Interviewer: How does a binder grip a helical surface rich in glycine and alanine, with few large side chains to hold and acidic residues around its edges? That is the problem at this site on dihydropteroate synthase.

The target sequence: MSCDGTSTRSSTRPASAHCSAASESSPPWRRRREASLPGGSVQPVFKLMGIVNVTPDSFSDGGTFDSSGAAIAHAQGLIAEGAQIVDVGGESTRPGAEPVGVDAELRRVLPVIEAIDGAQISIDTMKLEVARAAVGAGATLVNDVTAFRHDPGMAAFVAEHDLDCCLMHMLGEPRTMQADPRYEDVVSDVKAFLHDRLAFAVREGVKEERILLDPGFGFGKTLEHNLELLRRIGELTALGRPVVVGVSRKSFIGRITGRDVASRAVGTAAANVLAYERGARVFRVHDVAVTGDALAIANATLPPLCSHPTTTPTTTRRT

The starting minibinder, 64 residues long: MRKLTKKERQNLRVFKAFLAMYKEDGGRMTRKPEGVRDWLKRRSSPEFFADLERRFAEFVEKNR

Predicted starting complex, target first:
């Protein structure tokens, strides 16, 4: 007879997706009203992490484009579309990307981080010096594609400042990782890696409930590896932490659909729905509105049996 | 013509970048104009914001 109230204590339940929707009635600016779900409550069972890649400023007398200004406008647009997290990066981690120095990375990300409001700000960096400055500017999540391997001091920094973090699997290095990646069983190998990095972060003092885990789609993986990870992504939830899915616009989607990068929103949404149904809960995407709508449909079809609040304990991970 | 503050210069740069993005997108944006508008409103004096709104309305009409 008694309702189990323990579920509300173990989750960091964000306030509903209510950013203040109060906007002026100017006709040129589109407005949107959110509808409540039946029963009068809004329960986001997934989070959208909007991607903001800050490109170098175009320094041209004839140019009208400002990379910092564009990134800020883009970020605020993603927030209005429903992003709860905005992931700001100033250095590409794609295969073959050129390295970026600390000073250049900081010049790209800091003005953007300082200006954004209305969502949690994640800094996408493996460099401790960049993370430290970004946190000073307002970031509260460190998204480290090397899972604290590039600078082992990153874990202690995250712990010291009581920050959230995302730890990603990557086989090898960004410049060479796609040449010939090999695994015994990609899902088991990724799971073992993430288990090790989770344990390391906790040993360094990072609170386990602040850690997100990312299998690193497209980071040292063939098409077949990415498909197997997507098929079996539910196995990663056994690690006891939310799984982050970063499939947005990636080349393996284009290899399946035949569409170029600008036309991959539907394929991205489909992959994210499949991952969501298999237990993933955080979605790193370029197309926030499209993915948000797709996941809202998927969420509306969840079986009532998943209404029990303690499906994944945040504080108990056995080694 | 008065000098813009540092914050007003940033707000104007964001506004101009948004206009370029809006034009390039061809009107397919769903909620992004509202997000940028609300951000500019929170950071601007009423007079400065009213000027941006007028400029946006003119831009939209010109690019109809």
């Amino acid at each position: 007879m008694s309702c189990d109230g323990t579920s509300t204590r173990s989750s960091t339940r964000p306030a509903s997706a209510h950013c203040s929707a109060a906007s002026e009635s100017s006709p040129p600016w589109r407005r949107r009203r959110e509808a409540s779900l039946p029963g009068g409550s809004v329960q986001p069972v997934f989070k959208l992490m909007g991607i903001v890649n800050v490109t170098p400023d175009s320094f041209s007398d004839g140019g009208t484009f400002d990379s910092s200004g564009a990134a800020i406008a883009h970020a605020q647009g993603l927030i209005a579309e429903g992003a709860q997290i905005v992931d700001v990066g100033g250095e590409s981690t794609r295969p073959g990307a050129e390295p970026v120095g600390v000073d250049a990375e900081l010049r790209r990300v800091l003005p953007v981080i300082e200006a954004i409001d209305g969502a949690q700000i994640s800094i996408d960096t493996m460099k401790l010096e960049v993370a430290r400055a970004a946190v000073g500017a307002g970031a509260t999540l460190v998204n480290d594609v090397t899972a604290f391997r590039h600078d082992p001091g990153m874990a202690a920094f995250v712990a010291e400042h009581d920050l959230d973090c995302c730890l990603m699997h990557m086989l090898g290095e960004p410049r060479t990782m796609q040449a010939d990646p090999r695994y015994e069983d990609v899902v088991s190998d990724v799971k073992a890696f993430l288990h090790d990095r989770l344990a390391f972060a906790v040993r360094e003092g990072v609170k386990e409930e602040r850690i997100l885990l990312d299998p690193g789609f497209g980071f040292g993986k063939t098409l077949e590896h990415n498909l197997e990870l997507l098929r079996r992504i539910g196995e990663l939830t056994a690690l006891g932490r939310p799984v982050v899915v970063g499939v947005s616009r990636k080349s393996f989607i284009g290899r399946i659909t035949g569409r170029d990068v600008a036309s991959r929103a539907v394929g991205t949404a489909a992959a994210n729905v499949l991952a969501y149904e298999r237990g993933a809960r955080v979605f790193r995407v370029h197309d926030v509105a499209v993915t948000g709508d797709a996941l809202a449909i998927a969420n509306a079809t969840l079986p009532p049996l998943c209404s029990h609040p303690t499906t994944t304990p945040t504080t108990t991970r056995r080694t | 013509m008065r000098k813009l503050t540092k914050k007003e210069r940033q707000n104007l740069r964001v506004f101009k970048a948004f206009l370029a993005m809006y034009k390039e997108d061809g009107g397919r944006m769903t909620r992004k104009p509202e997000g940028v508008r609300d951000w500019l409103k929170r950071r601007s004096s009423p007079e400065f914001f009213a000027d941006l709104e007028r400029r946006f309305a003119e831009f939209v009409e010109k690019n109809r």

Designer: The binder lays two helices against it. Its Val14, Val36 and Trp39 cover the target's Ile72 and Ala73, while its Arg13 and Arg42 form salt bridges with the target's Asp66 and Asp117. Every structure and binding outcome here is computed, not measured.

Interviewer: The first edit is E34W, in the binder's second helix, where Glu34 has no lasting contact with the target. What happens?

Designer: Predicted affinity rises sharply, and this variant becomes the current lead. Trp34 has no steady partner either, but the binder shifts. Its Gln10 meets target Ile72 and its Arg43 meets target Ala115, while its Ala17 and Met21 give up contacts. These changes don't clearly explain so large a gain.

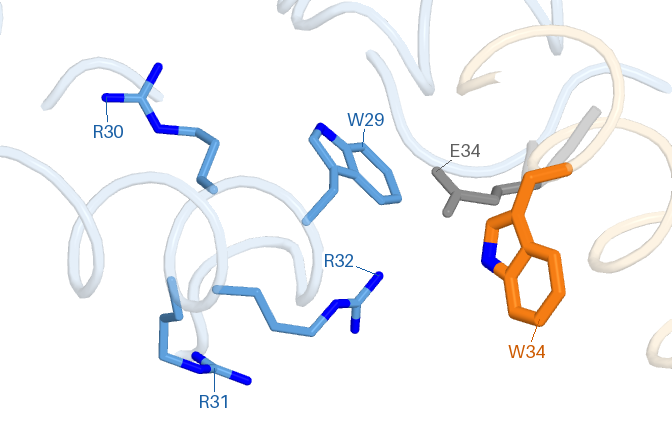
E34W, with the old side chain in gray, the new one in orange, and target residues Trp29, Arg30, Arg31 and Arg32 in blue. Here and below, any dashes link polar atoms that lie close in one sampled model; a bond that most other predictions lack is treated as absent in the text.

Interviewer: What about R31A with K32P? Binder Arg31 touches target Glu81, near the like charge of target Arg33, and binder Lys32 lies against target Gly77 and Glu81.

Designer: The pair is predicted to weaken binding greatly. Both new residues still touch Glu81, but the pose moves and position 32 loses Gly77. Proline may disturb the helix, and removing two positive charges beside Glu81 may also hurt, but the effects can't be separated.

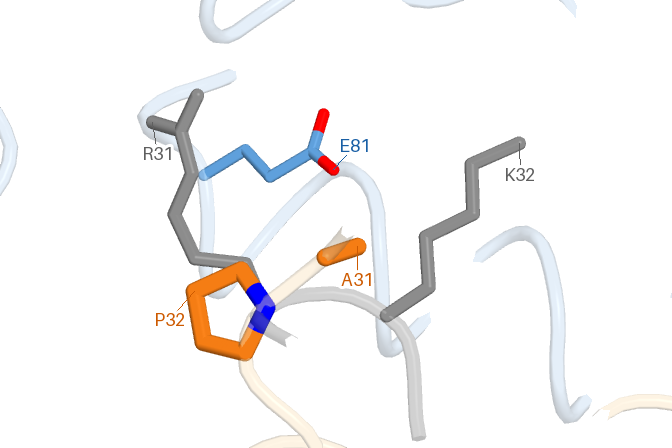
R31A and K32P beside target Glu81, with the old binder laid onto the new pose.

Interviewer: V36A trims a valine that rests on target Ala73. How does that fare?

Designer: Predicted affinity holds about level, so the current lead keeps valine. Ala36 still reaches Ala73, with some rearrangement of contacts elsewhere. Either small nonpolar side chain seems sufficient.

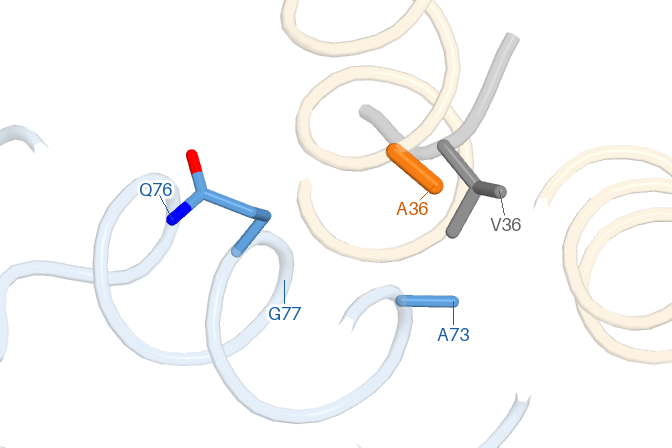
V36A with target Ala73, Gln76 and Gly77.

Interviewer: R43E reverses the charge of the arginine lying against target Ala115. What follows?

Designer: It is predicted to destabilize the complex severely, and the binder can no longer be placed reliably. The target's Glu114 and Asp117 are nearby, so repulsion of the new carboxylate is a plausible cause.

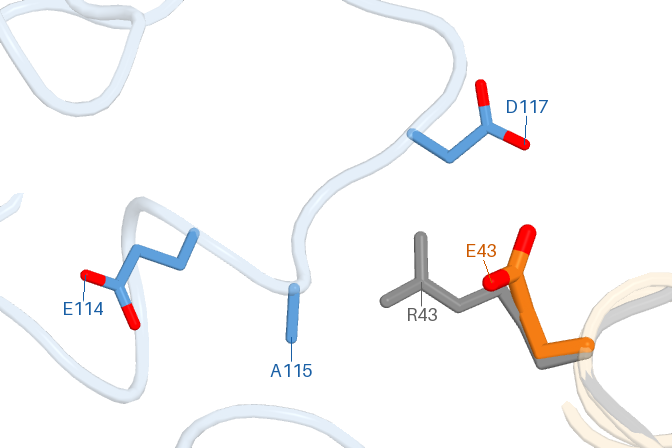
R43E laid onto the earlier design's pose, with target Glu114, Ala115 and Asp117.

Interviewer: Take Q10N with G35A. Gln10, in the binder's first helix, touches target Ile72, and Gly35, in the second, only grazes target Gln76 and Ala80.

Designer: Predicted affinity falls, and neither edit is kept. Asn10 trades Ile72 for a hydrogen bond to target Ser68, while Ala35 still only brushes its neighbors. The binder shifts, and its Val14 loses target Ala73. The lost nonpolar packing may outweigh the new contacts, though either edit could be responsible.

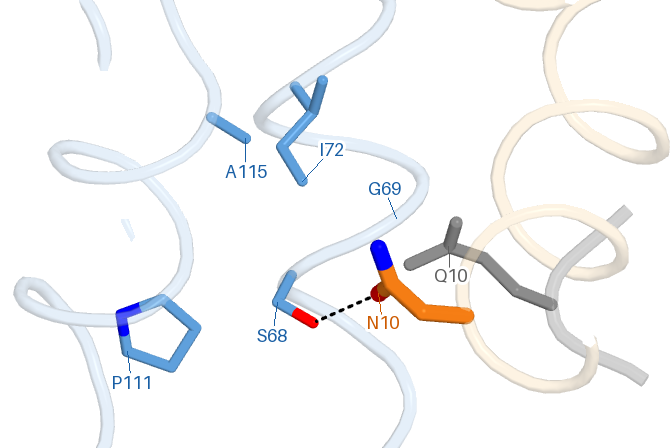
Q10N with target Ser68, Gly69 and Ile72.

Interviewer: And R31W alone, replacing the arginine beside the target's Glu81 and Arg33?

Designer: Predicted affinity decreases steeply, leaving no trustworthy pose. Both variants lacking binder Arg31 fare badly, which suggests that its charge or flexibility suits this spot despite the target arginine nearby.

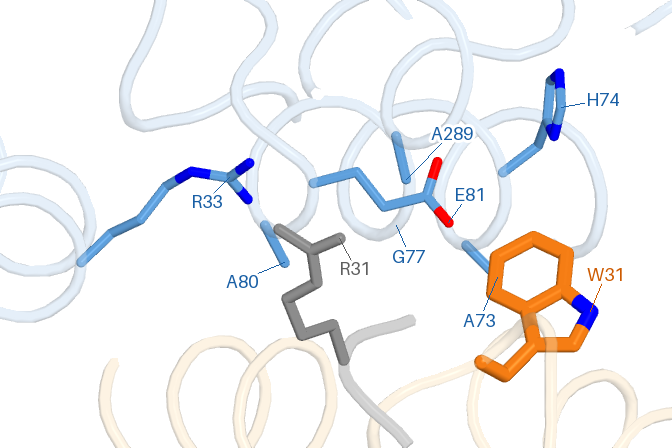
R31W laid onto the earlier design's pose, with target residues including Arg33, Ala80 and Glu81.

Interviewer: Now Q10L with K32R. Binder Gln10 sits against target Ile72, and binder Lys32 against target Gly77 and Glu81.

Designer: Together they are predicted to strengthen binding, and both join E34W in the current lead. Leu10 and Arg32 keep the same partners. Leucine may offer isoleucine a better hydrophobic surface, and arginine presents a broader positive group near Glu81. Neither edit appears alone, so neither can take the credit.

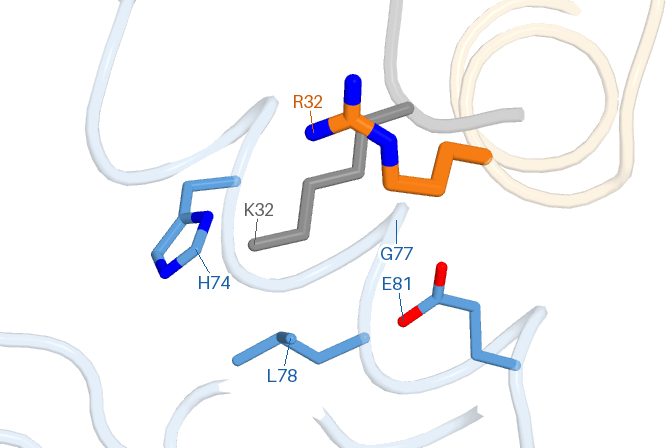
K32R with target His74, Gly77, Leu78 and Glu81.

Interviewer: In the current lead, Arg13 leans on target Asp66 without its original salt bridge. What does R13Q do?

Designer: Predicted affinity is essentially unchanged, and arginine stays. Gln13 touches target Gly69 instead, and in the shifted pose binder Leu10 reaches target Ser68. The positive charge at position 13 appears dispensable.

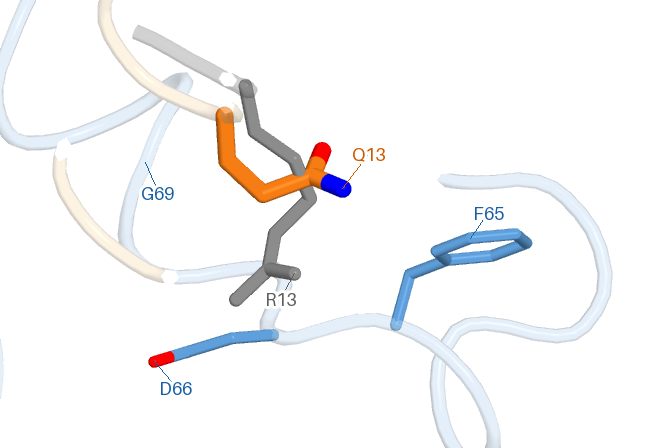
R13Q with target Phe65, Asp66 and Gly69.

Interviewer: What if that arginine beside Asp66 becomes aromatic, with R13Y?

Designer: There is no real change in predicted affinity, so the edit isn't kept. Tyr13 hydrogen-bonds to target Thr64 and lies along Thr64, Phe65 and Asp66. The binder's Arg9 and Leu10 also reach Phe65, and its Lys16 forms a salt bridge with Asp66. Extra contacts need not mean tighter predicted binding.

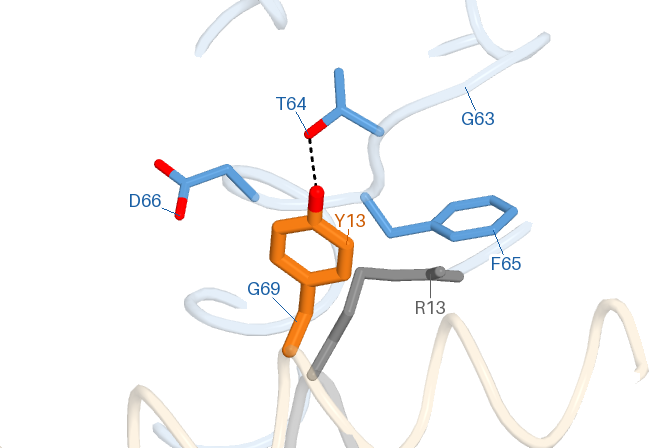
R13Y with target Thr64, Phe65 and Asp66.

Interviewer: A17K puts a long, charged side chain where the binder's alanine meets target Ala70. What is the result?

Designer: It is predicted to weaken binding, so alanine remains. Lys17 touches both Ala70 and Ala73 on the target, but their methyl groups offer nothing to its charge. The likely cost is partly shielding that charge from water.

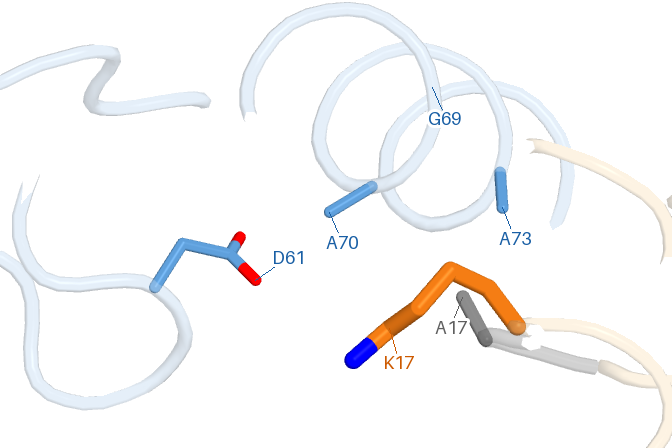
A17K with target Asp61, Gly69, Ala70 and Ala73.

Interviewer: Binder Val14 nestles against the target's Gly69, Ile72 and Ala73. How about V14F?

Designer: Predicted affinity falls a long way, and no dependable binding arrangement emerges. Glycine and alanine let the helices approach closely here, so there is probably room for valine but not for a phenyl ring.

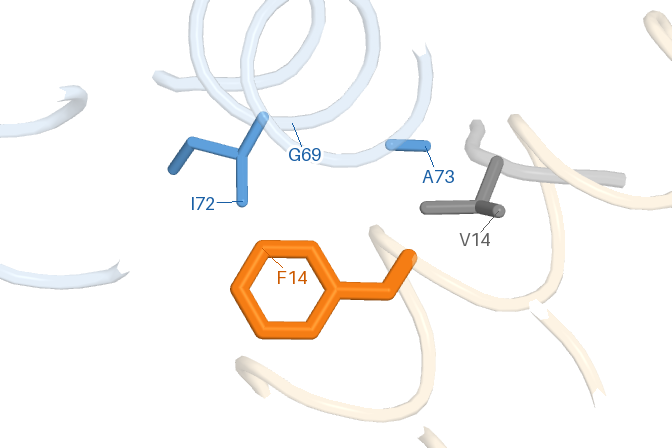
V14F with target Gly69, Ile72 and Ala73.

Interviewer: R42K changes the arginine that forms a salt bridge with target Asp117. Does that matter?

Designer: Predicted affinity stays about the same, and the current lead retains arginine. Lys42 makes no persistent contact with the target, so that particular bridge seems unnecessary. Lysine may still supply a looser attraction to this acidic edge.

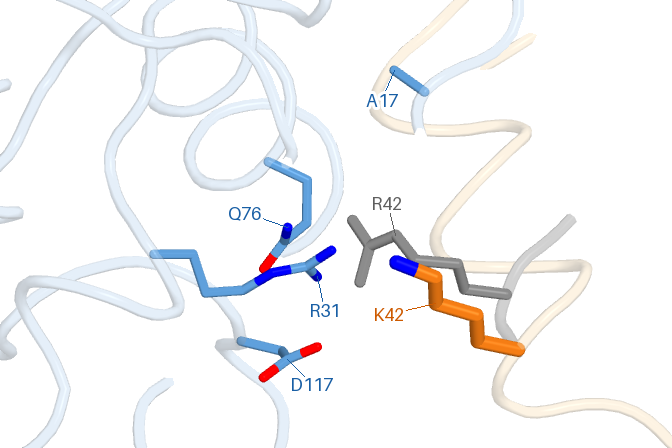
R42K with target residues including Gln76 and Asp117.

Interviewer: What about R13L with R42Y, replacing the arginines that meet target Asp66 and Asp117, respectively?

Designer: This variant is predicted to destabilize the complex greatly, and its placement is too uncertain for contacts to be read. Position 13 tolerates other replacements, so suspicion falls on Tyr42, but the pair doesn't establish that.

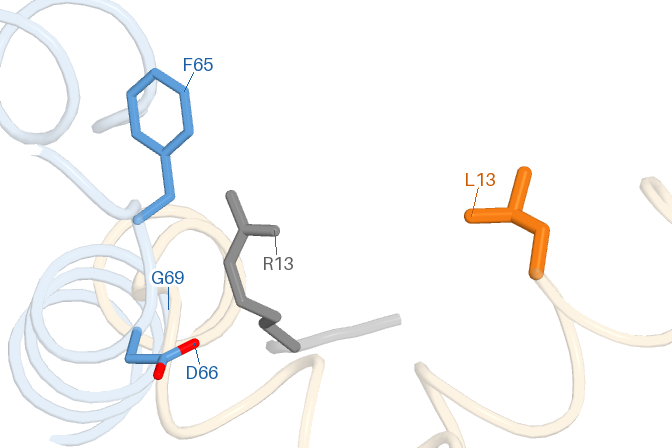
R13L laid onto the earlier design's pose, with target Phe65, Asp66 and Gly69.

Interviewer: And R42L by itself, putting leucine in place of Asp117's partner?

Designer: Predicted affinity decreases sharply, again without a reliable pose. Since lysine is tolerated without the bridge, the inference is that position 42 needs a positive, or at least flexible and polar, side chain.

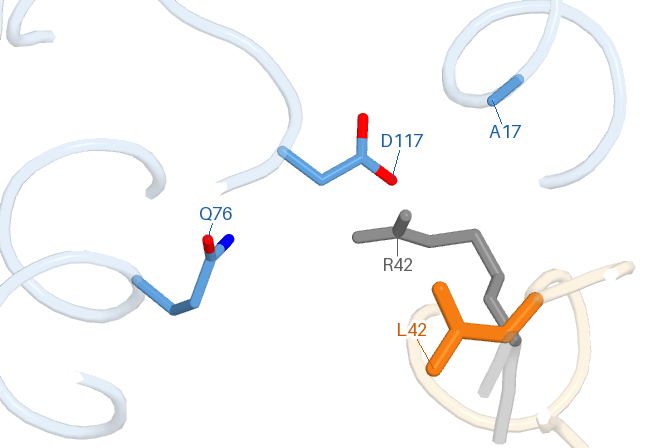
R42L laid onto the earlier design's pose, with target Ala17, Gln76 and Asp117.

Interviewer: R13E places an acid where the binder's arginine touches target Asp66. How does it compare?

Designer: Predicted affinity hardly moves, and the edit isn't carried forward. Glu13 still lies against Asp66, binder Leu10 gains target Ser68, and binder Arg43 hydrogen-bonds to the backbone of target Ala115. Perhaps position 13 is exposed enough for water to screen either charge.

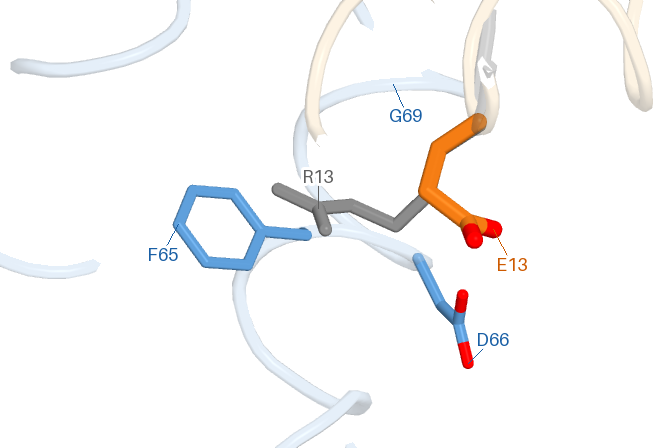
R13E with target Phe65, Asp66 and Gly69.

Interviewer: Which design comes out best overall?

Designer: The one carrying E34W, Q10L and K32R. Its predicted affinity is far above that of the start, and its interface is modelled with confidence.

Its sequence: MRKLTKKERLNLRVFKAFLAMYKEDGGRMTRRPWGVRDWLKRRSSPEFFADLERRFAEFVEKNR

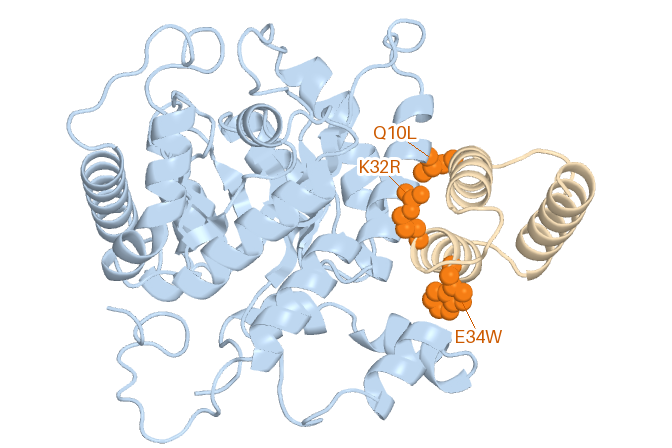
The whole final complex, with the target in pale blue, the binder in pale orange, and the side chains from Q10L, K32R and E34W as orange spheres.

Interviewer: So what does this target want from a binder?

Designer: The predictions favor a close, nonpolar fit over the target's Gly69, Ala70, Ile72 and Ala73, supplied by the binder's Leu10, Val14, Ala17, Met21 and a small residue at 36. Binder Trp39, which is never varied, spans target Ile72, Gln76 and Ala115 and hydrogen-bonds to the Ala115 backbone. Tryptophan is also strongly favored over glutamate at binder position 34, for reasons the contacts leave open.

Around that core, they favor positive side chains at binder positions 31 and 32, facing target Glu81, and at 42 and 43, near target Asp117. Leu10 and Arg32 are supported as a pair, while position 13 accepts positive, neutral or negative residues. In the binder, the predictions argue against bulk at 14, lysine at 17, tryptophan at 31, alanine at 31 together with proline at 32, a hydrophobic residue at 42 and an acid at 43.